# Designing a minibinder for an SsgA family regulator

The target is an SsgA family sporulation and cell division regulator from Streptomyces.

Target sequence: MTQPFSSDAETTVTFELEVHVIVGGEPHVSLPAAFHYHCMDPYAVRLSIGSTSSGTVNWVFALSLLQEGLCRPVGEGDVLVSPRRASHGPVIRTVVRSRFGSAVLDMKAAAVAEFLDRTQELVPPGSEGTYVDIDHVADLLLAIGE

Starting binder sequence: MKSIEEILGDLKEIYDTDIPPPDSIEMIEDKNGDKVPALRTPFGARYYLDKKKNEIKIKYPAGSDIYLRYKRR

Predicted complex (target, then binder):
Amino acid sequence: MTQPFSSDAETTVTFELEVHVIVGGEPHVSLPAAFHYHCMDPYAVRLSIGSTSSGTVNWVFALSLLQEGLCRPVGEGDVLVSPRRASHGPVIRTVVRSRFGSAVLDMKAAAVAEFLDRTQELVPPGSEGTYVDIDHVADLLLAIGE
Amino acid sequence: MKSIEEILGDLKEIYDTDIPPPDSIEMIEDKNGDKVPALRTPFGARYYLDKKKNEIKIKYPAGSDIYLRYKRR
């Protein structure tokens, strides 16, 4: 007798990791975090920093920043992503700036790569049109923007 | 030395994404400073039209990483 398999289609990826945070030049601290990805928002990623007990801070940015940032520095202005070597191995450094200050997050490069692999299993590159009809979006925006 | 709560508060002051209701239209500024309509996504990104290039572009809440997309047709 074989055990029933779950047949539920996965629509999201949730990937837990640890981030090292530096704010305003203070010594870094390790915080729990999670990446969230949803097939209906296939070009975006949400990074949730903190926990339910401490509260969370959310950063939403382009998935492509992580993809490119594994290999080379990428980004402009307020958000920069770059690969670096740290004492414990390769990391991905994300820097966010606003008029209120700046923050730096370091994440293990292997963790970011694993998350990206899972996003690509859910939405293979080039298949985003399965979930977002760009021509329909364009038609809607043209009709409004007259 | 700051506590975890103080660090999260500092991060929230620097940047925290307010996730608005999806599938609604708002006026935003494009890369040229012009006000254009945009469709919000579930995570709070905005799709807007670059008429000159016949492209949909994406503006993300965590700063200005302007993503260029080709119209798929």

All structures and binding effects described here are computed predictions, not laboratory measurements.

## The rim of the interface

The binder's Ile66 has no lasting contact with the target. How would binding shift with serine in its place?

It is predicted to strengthen. Serine grazes target Ala62 and Ser64, and the backbone of binder Gly63 gains a hydrogen bond to target Asp78. A smaller, polar residue may let the neighboring loop settle. This variant becomes the parent sequence, the best design so far, on which each trial builds until a better one replaces it.

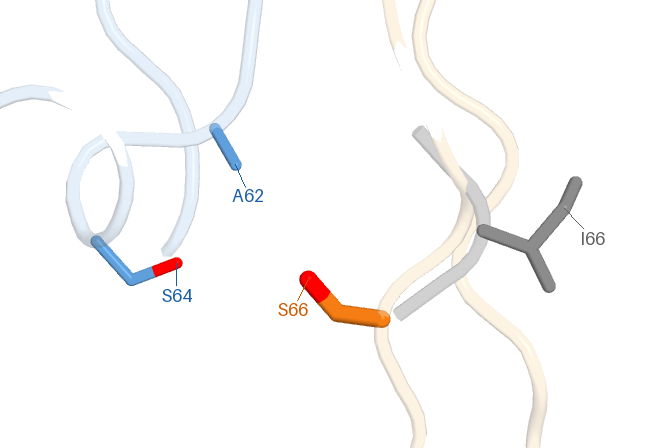
Serine (orange) in place of Ile66 (gray), with target Ala62 and Ser64 (blue) and the old binder laid onto the new pose. These views use one predicted model apiece and draw its polar contacts as dashes; the description keeps to bonds found in a majority of the models.

Binder Glu13 only brushes target Phe100. Is a variant with lysine here a weaker or stronger partner?

Apparently neither, by prediction, so the parent sequence stays. Lysine brushes the same ring, which suggests that charge matters little at this position.

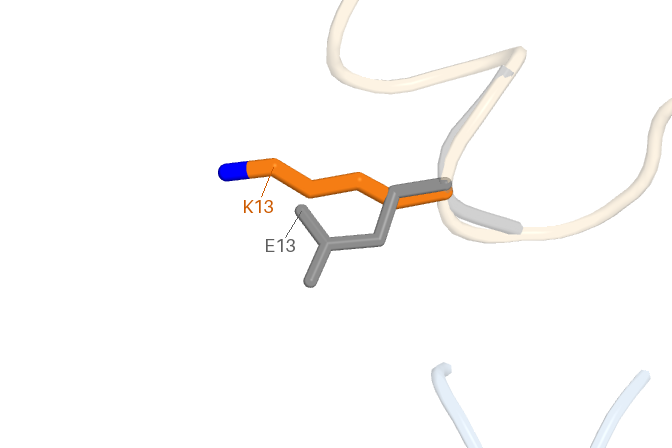
Lysine in place of Glu13, with no target residue close enough to draw.

## Around target Asp41 and Val60

Binder Pro42 rests against target Met40 and Asp41. Is histidine in its place deleterious to binding?

No, it is predicted to be neutral, and proline stays. Histidine trades target Met40 for His38 and bonds to Asp41 through its backbone, plausibly an even exchange.

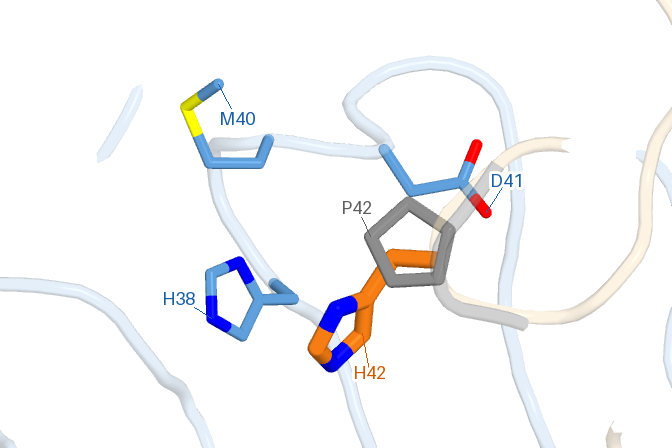
Histidine in place of Pro42, beside target His38, Met40 and Asp41.

Binder Pro37 touches target Ile144, and Phe43 lies against target His36, Tyr37, His38 and Arg46. Binder Tyr47 covers target Val132 and Val137, while Gly63 bonds to target Asp78. Briefly, what do isoleucine, aspartate, histidine and asparagine in their respective places do to binding?

They are predicted to impair it greatly and are dropped. No reliable bound structure emerges, so contacts cannot explain the result. Replacing a ring with a negative charge near target Asp41 is one possible cause.

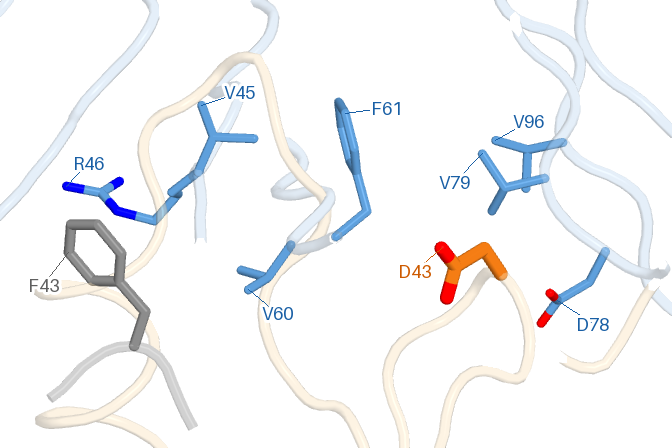
Aspartate in place of Phe43, laid onto the earlier design's pose, with target residues including Val45, Arg46 and Val60.

Binder Pro61 sits against target Val60. Would phenylalanine in its place leave the design binding any differently from the parent sequence?

Yes, more weakly in the prediction, so proline stays. The new residue reaches target Val79 and Val96 and pairs its backbone with target Val60, but binder Gly63 loses its bond to target Asp78. Fitting the ring probably distorts a loop that proline holds in shape.

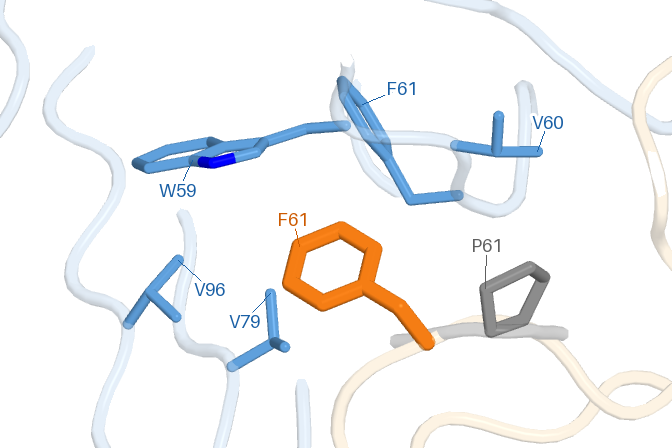
Phenylalanine in place of Pro61, near target Val60, Val79 and Val96.

Binder Thr17 pairs its backbone with target Asn58, and Tyr60 bonds to the backbone of target Tyr43. Binder Pro61 touches target Val60, and Arg73 forms a salt bridge with target Asp139. If we introduced leucine, isoleucine, tryptophan and serine, respectively, should we expect improvement?

No, expect a decline, and none is kept. Leucine preserves threonine's contacts, and tryptophan reaches target Trp59, Val79 and Val96. The tyrosine's hydrogen bond disappears, and serine swaps the salt bridge for bonds to target Asp135. Bulk at binder position 61 may again contribute.

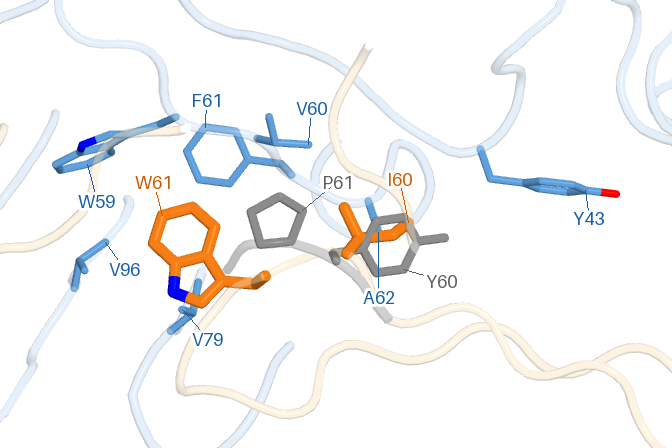
Isoleucine in place of Tyr60 and tryptophan in place of Pro61, near target Tyr43, Trp59, Val79 and Val96.

Binder Asp16 bonds to target Asn58, and Phe43 covers the patch around target Tyr37. The backbones of binder Ala62 and Gly63 bond to target Val60 and Asp78. How would binding shift with glutamine in place of Asp16, threonine in place of Phe43, and asparagine in place of both Ala62 and Gly63?

It is predicted to weaken sharply, so the parent sequence stands. Glutamine keeps aspartate's contacts, but threonine leaves the patch for target Asp41, Ala44 and Val60. Neither asparagine retains its position's backbone bond. Both regions probably share in the loss.

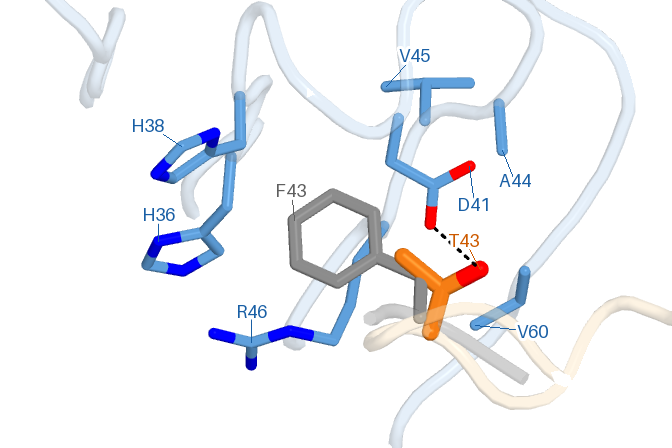
Threonine in place of Phe43, near target His36, His38, Asp41 and Ala44.

## The hydrophobic patches

Binder Leu11 nestles among target Val21, Val23, Ile49 and Val57. Binder Ile56 meets target Ile134 and Ala138, and Gly63 bonds to target Asp78. Is a variant with methionine, asparagine and alanine in their respective places a weaker or stronger partner?

Much weaker, it appears from the prediction, and it is set aside. Methionine adds target Trp59, but asparagine loses target Ala138, and alanine exchanges the hydrogen bond for contact with target Val79. A polar group on a hydrophobic surface and the loss of glycine's flexibility are both plausible costs.

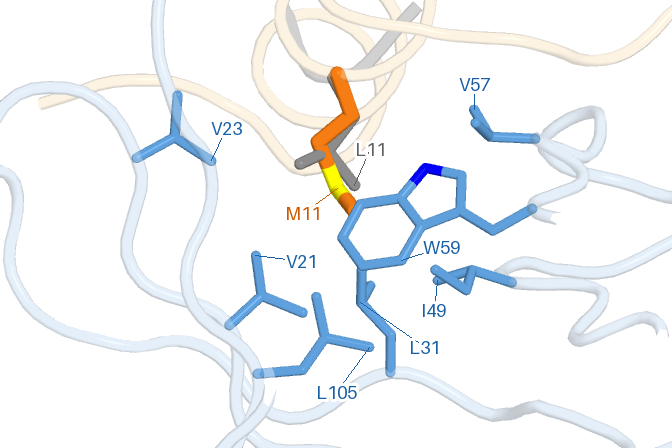
Methionine in place of Leu11, among target Val21, Val23, Ile49, Val57 and Trp59.

## The binder's turn over target Asp41

Binder Ala45 makes only glancing contact with target Asp41. Is arginine in its place deleterious to binding?

Yes, it is predicted to be severely deleterious, and alanine stays. No dependable complex is available to show why. Despite the opposite charge nearby, there may be no room for so long a side chain.

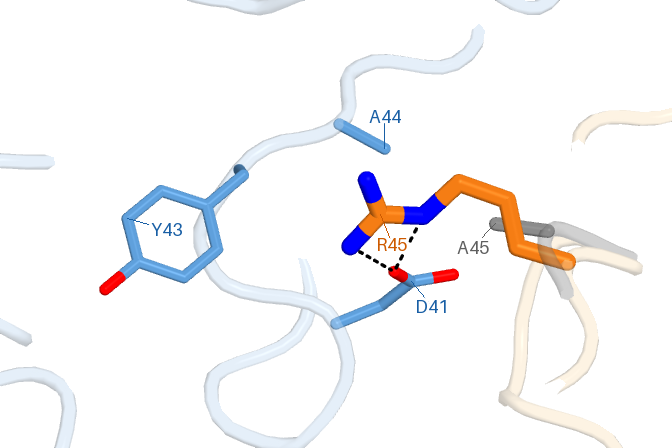
Arginine in place of Ala45, with target Asp41, Tyr43 and Ala44.

Binder Leu39 touches target Val137, Arg40 has no regular partner, Thr41 bonds to target Asp41, and Phe43 covers the patch around target Tyr37. What do isoleucine, valine, arginine and leucine in their respective places do to binding?

They improve predicted binding, and all enter the parent sequence. Isoleucine meets target Leu140 and Leu141, valine stays out of contact, and arginine bonds to the backbone of target Met40. Leucine gives up target Arg46 but adds Asp41, Ala44 and Val45. The backbones of binder Gly44 and Ala45 now also bond to target Asp41, suggesting a closer-fitting turn, though no single change can take the credit.

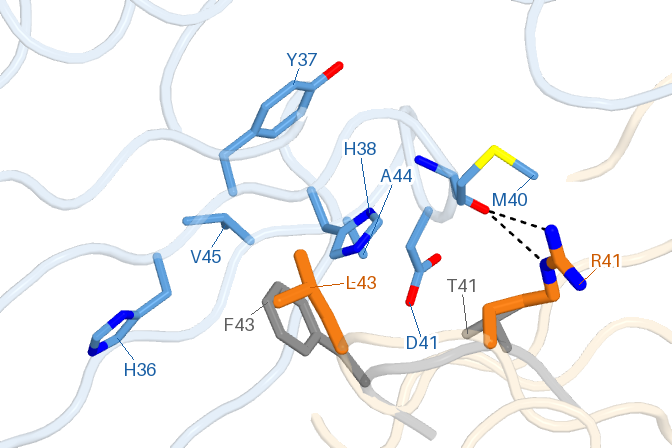
Leucine in place of Phe43 and arginine in place of Thr41, near target Tyr37, Met40, Asp41 and Val45.

Binder Arg41 and Leu43 make those new contacts, while Tyr70 leans on target Ile134 and Ala138. Would threonine, tyrosine and lysine in their respective places leave the design binding any differently?

Yes, more weakly by prediction, so none is kept. Threonine bonds to target Asp41, tyrosine sits much as phenylalanine did, and lysine only skims target Ile134. Binder Gly44 and Ala45 lose their backbone bonds, so a looser turn may be part of the cost.

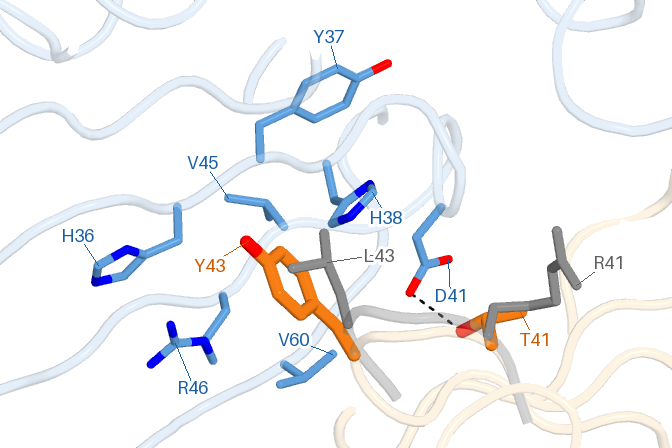
Tyrosine in place of Leu43 and threonine in place of Arg41, near target Tyr37, Asp41 and Arg46.

## Target Tyr43 and the surrounding surfaces

Binder Thr17 touches target Asn58 and Val60, and Pro42 meets target His38, Met40 and Asp41. Binder Tyr48 grazes target Leu141, and Tyr60 bonds to target Tyr43. If we introduced phenylalanine, leucine, phenylalanine and methionine, respectively, should we expect improvement?

No, expect a steep decline, and the parent sequence stands. Methionine keeps the tyrosine's neighbors but lacks its hydrogen bond. Binder Phe17 no longer nestles against target Asn58, though the backbones still pair, and Leu42 loses target Met40. These losses may add up.

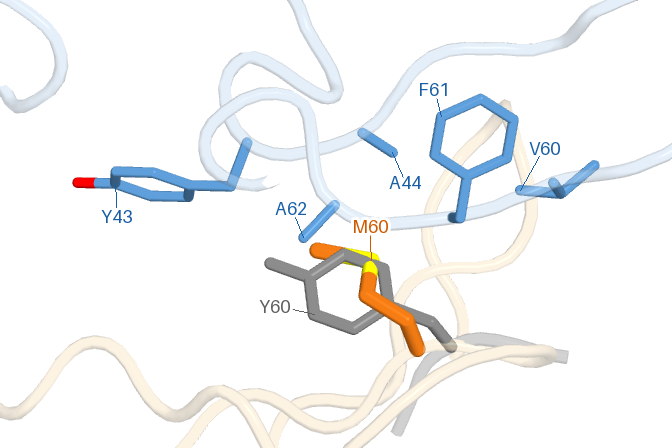
Methionine in place of Tyr60, beside target Tyr43, Ala44, Phe61 and Ala62.

Binder Asp65 has no persistent partner on the target. How would binding shift with serine in its place?

Predicted binding hardly shifts, and aspartate stays. Serine merely brushes target Glu76, so the position is probably peripheral.

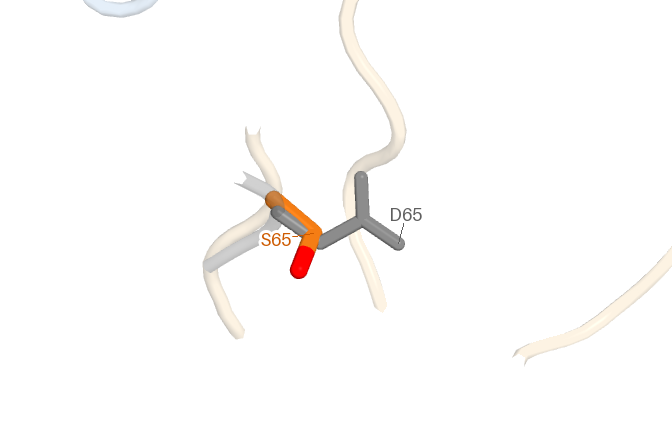
Serine in place of Asp65, with no target residue close enough to draw.

Binder Leu49 touches target Leu141 and Leu142, Pro61 meets target Val60, and Leu68 contacts target Tyr43 and Ile134. Is a variant with tyrosine in place of Leu49 and valine at the other two positions a weaker or stronger partner?

Apparently neither, as modelled, and it is not adopted. Tyrosine adds target Ala138, binder Val68 keeps leucine's partners, and Val61 only grazes target Val60. The hydrophobic coverage seems largely preserved.

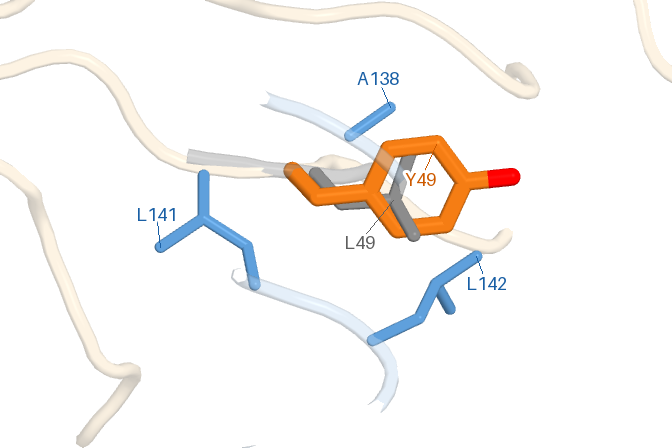
Tyrosine in place of Leu49, against target Ala138, Leu141 and Leu142.

## The target's Asn58 strand and Asp41 loop

Binder Asp10 makes no stable contact, Asp16 touches target Val57 and bonds to target Asn58, and Ala45 bonds through its backbone to target Asp41. Are glutamate, serine and threonine in their respective places deleterious?

No, together they are predicted to be advantageous, and they join the parent sequence. Glutamate brushes target Val23, serine keeps aspartate's contacts, and threonine both touches and hydrogen-bonds to target Asp41. A compact hydroxyl-bearing side chain plausibly suits that carboxylate, but this trial does not isolate it.

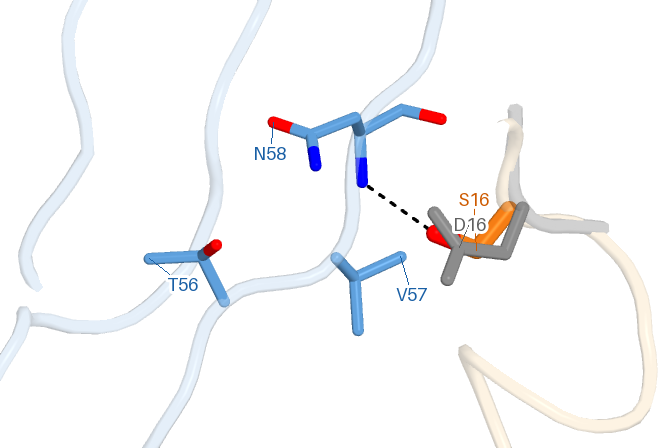
Serine in place of Asp16, beside target Thr56, Val57 and Asn58.

Binder Ile25 touches target Ile144, Leu43 reaches from target His36 to Val45, and Tyr60 bonds to target Tyr43. Briefly, what do threonine, methionine and tryptophan in their respective places do to binding?

They greatly impair predicted binding and are dropped. Threonine still meets target Ile144, but methionine trades target Ala44 and Val45 for Arg46, and tryptophan loses target Tyr43 altogether. Either of those last two changes could spoil the fit.

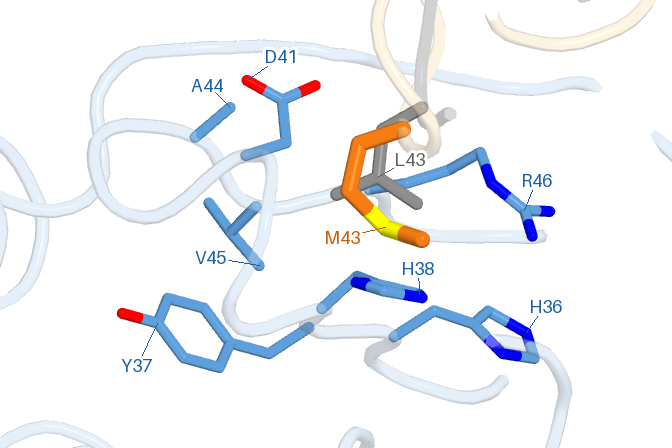
Methionine in place of Leu43, near target His36, Asp41, Ala44, Val45 and Arg46.

Binder Arg41 bonds to the backbone of target Met40 and lies against target Asp41. Would phenylalanine in its place leave the design binding any differently?

Yes, it is expected to bind more weakly, so arginine stays. The ring touches target Asp41 and Val132 but cannot supply arginine's hydrogen bond, and binder Gly44 loses its own bond to target Asp41. This acidic loop seems to prefer a polar neighbor here.

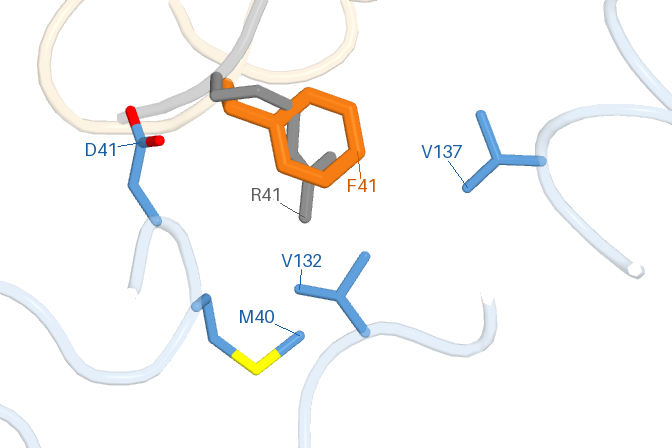
Phenylalanine in place of Arg41, with target Met40, Asp41, Val132 and Val137.

Binder Thr17 lies along target Asn58 and Val60, Pro22 has no lasting contact, and Ile39 meets target Leu140 and Leu141. If we introduced asparagine, tyrosine and phenylalanine, respectively, should we expect improvement?

No, expect a large decline, and none is kept. Asparagine loses the backbone pairing with target Asn58, tyrosine finds no partner, and phenylalanine trades target Leu141 for Val137. Binder Leu8 and Leu11 also lose contacts, suggesting that their helix shifts.

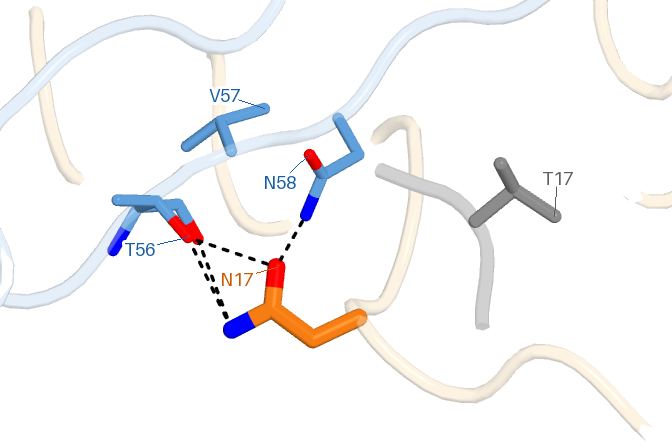
Asparagine in place of Thr17, with target Thr56, Val57 and Asn58 and the old binder laid onto the new pose.

How would binding shift if asparagine in place of Thr17, the binder residue lying along target Asn58 and Val60, were the only change?

It is predicted to weaken, so threonine stays. The backbone pairing survives and a hydrogen bond to target Val60 appears, but the close packing is gone, perhaps for want of threonine's methyl group. The previous trial's larger decline therefore probably involves its other changes too.

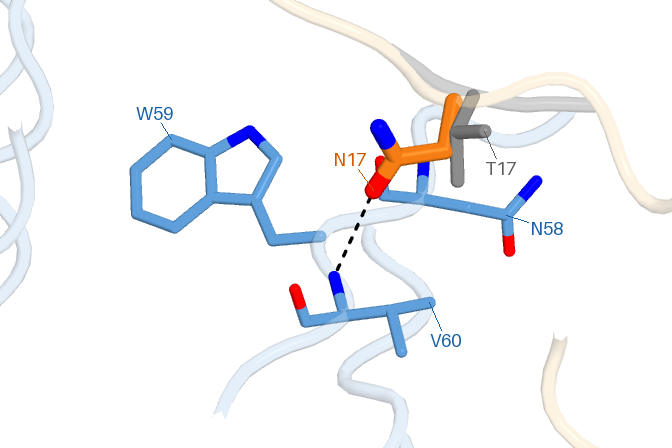
Asparagine in place of Thr17, beside target Asn58, Trp59 and Val60.

## The whole interface

The best design carries Glu10, Ser16, Ile39, Val40, Arg41, Leu43, Thr45 and Ser66, and is predicted to bind far better than the starting binder.

Final binder sequence: MKSIEEILGELKEIYSTDIPPPDSIEMIEDKNGDKVPAIVRPLGTRYYLDKKKNEIKIKYPAGSDSYLRYKRR

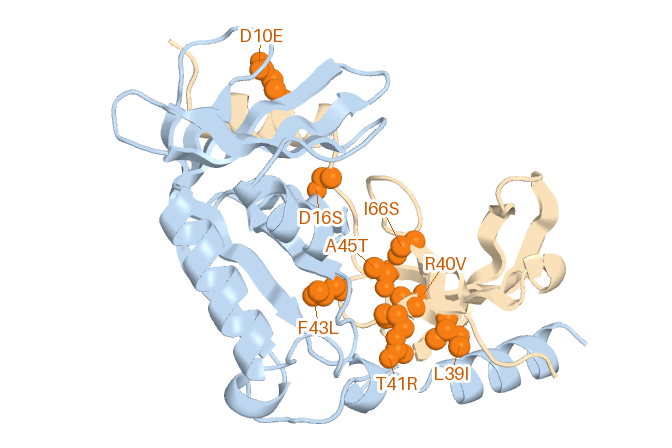
The final complex, with the target pale blue, the binder pale orange and side chains that differ from the start as orange spheres.

The predictions favor a turn that surrounds target Asp41 with hydrogen bonds, using arginine at binder position 41, leucine at 43 and a small residue such as threonine at 45. They also favor backbone pairing from binder Thr17 and Ala62 to target Asn58 and Val60. Nearby, the preferred binder has tyrosine at 60, a compact residue at 61, glycine at 63 and serine at 66, although the evidence for positions 43, 60 and 63 comes only from combined changes.

Hydrophobic side chains carry much of the remaining modelled interface. Binder Leu8 and Leu11 cover the patch around target Ile49, while binder Ile39, Tyr47, Leu49 and Ile56 line the target helix around Val137 and Leu141.

The predictions disfavor arginine at binder position 45, phenylalanine at 41 or 61, and asparagine at 17. More broadly, they argue against adding bulk to reach new contacts at the expense of the hydrogen bonds made by the binder's loops.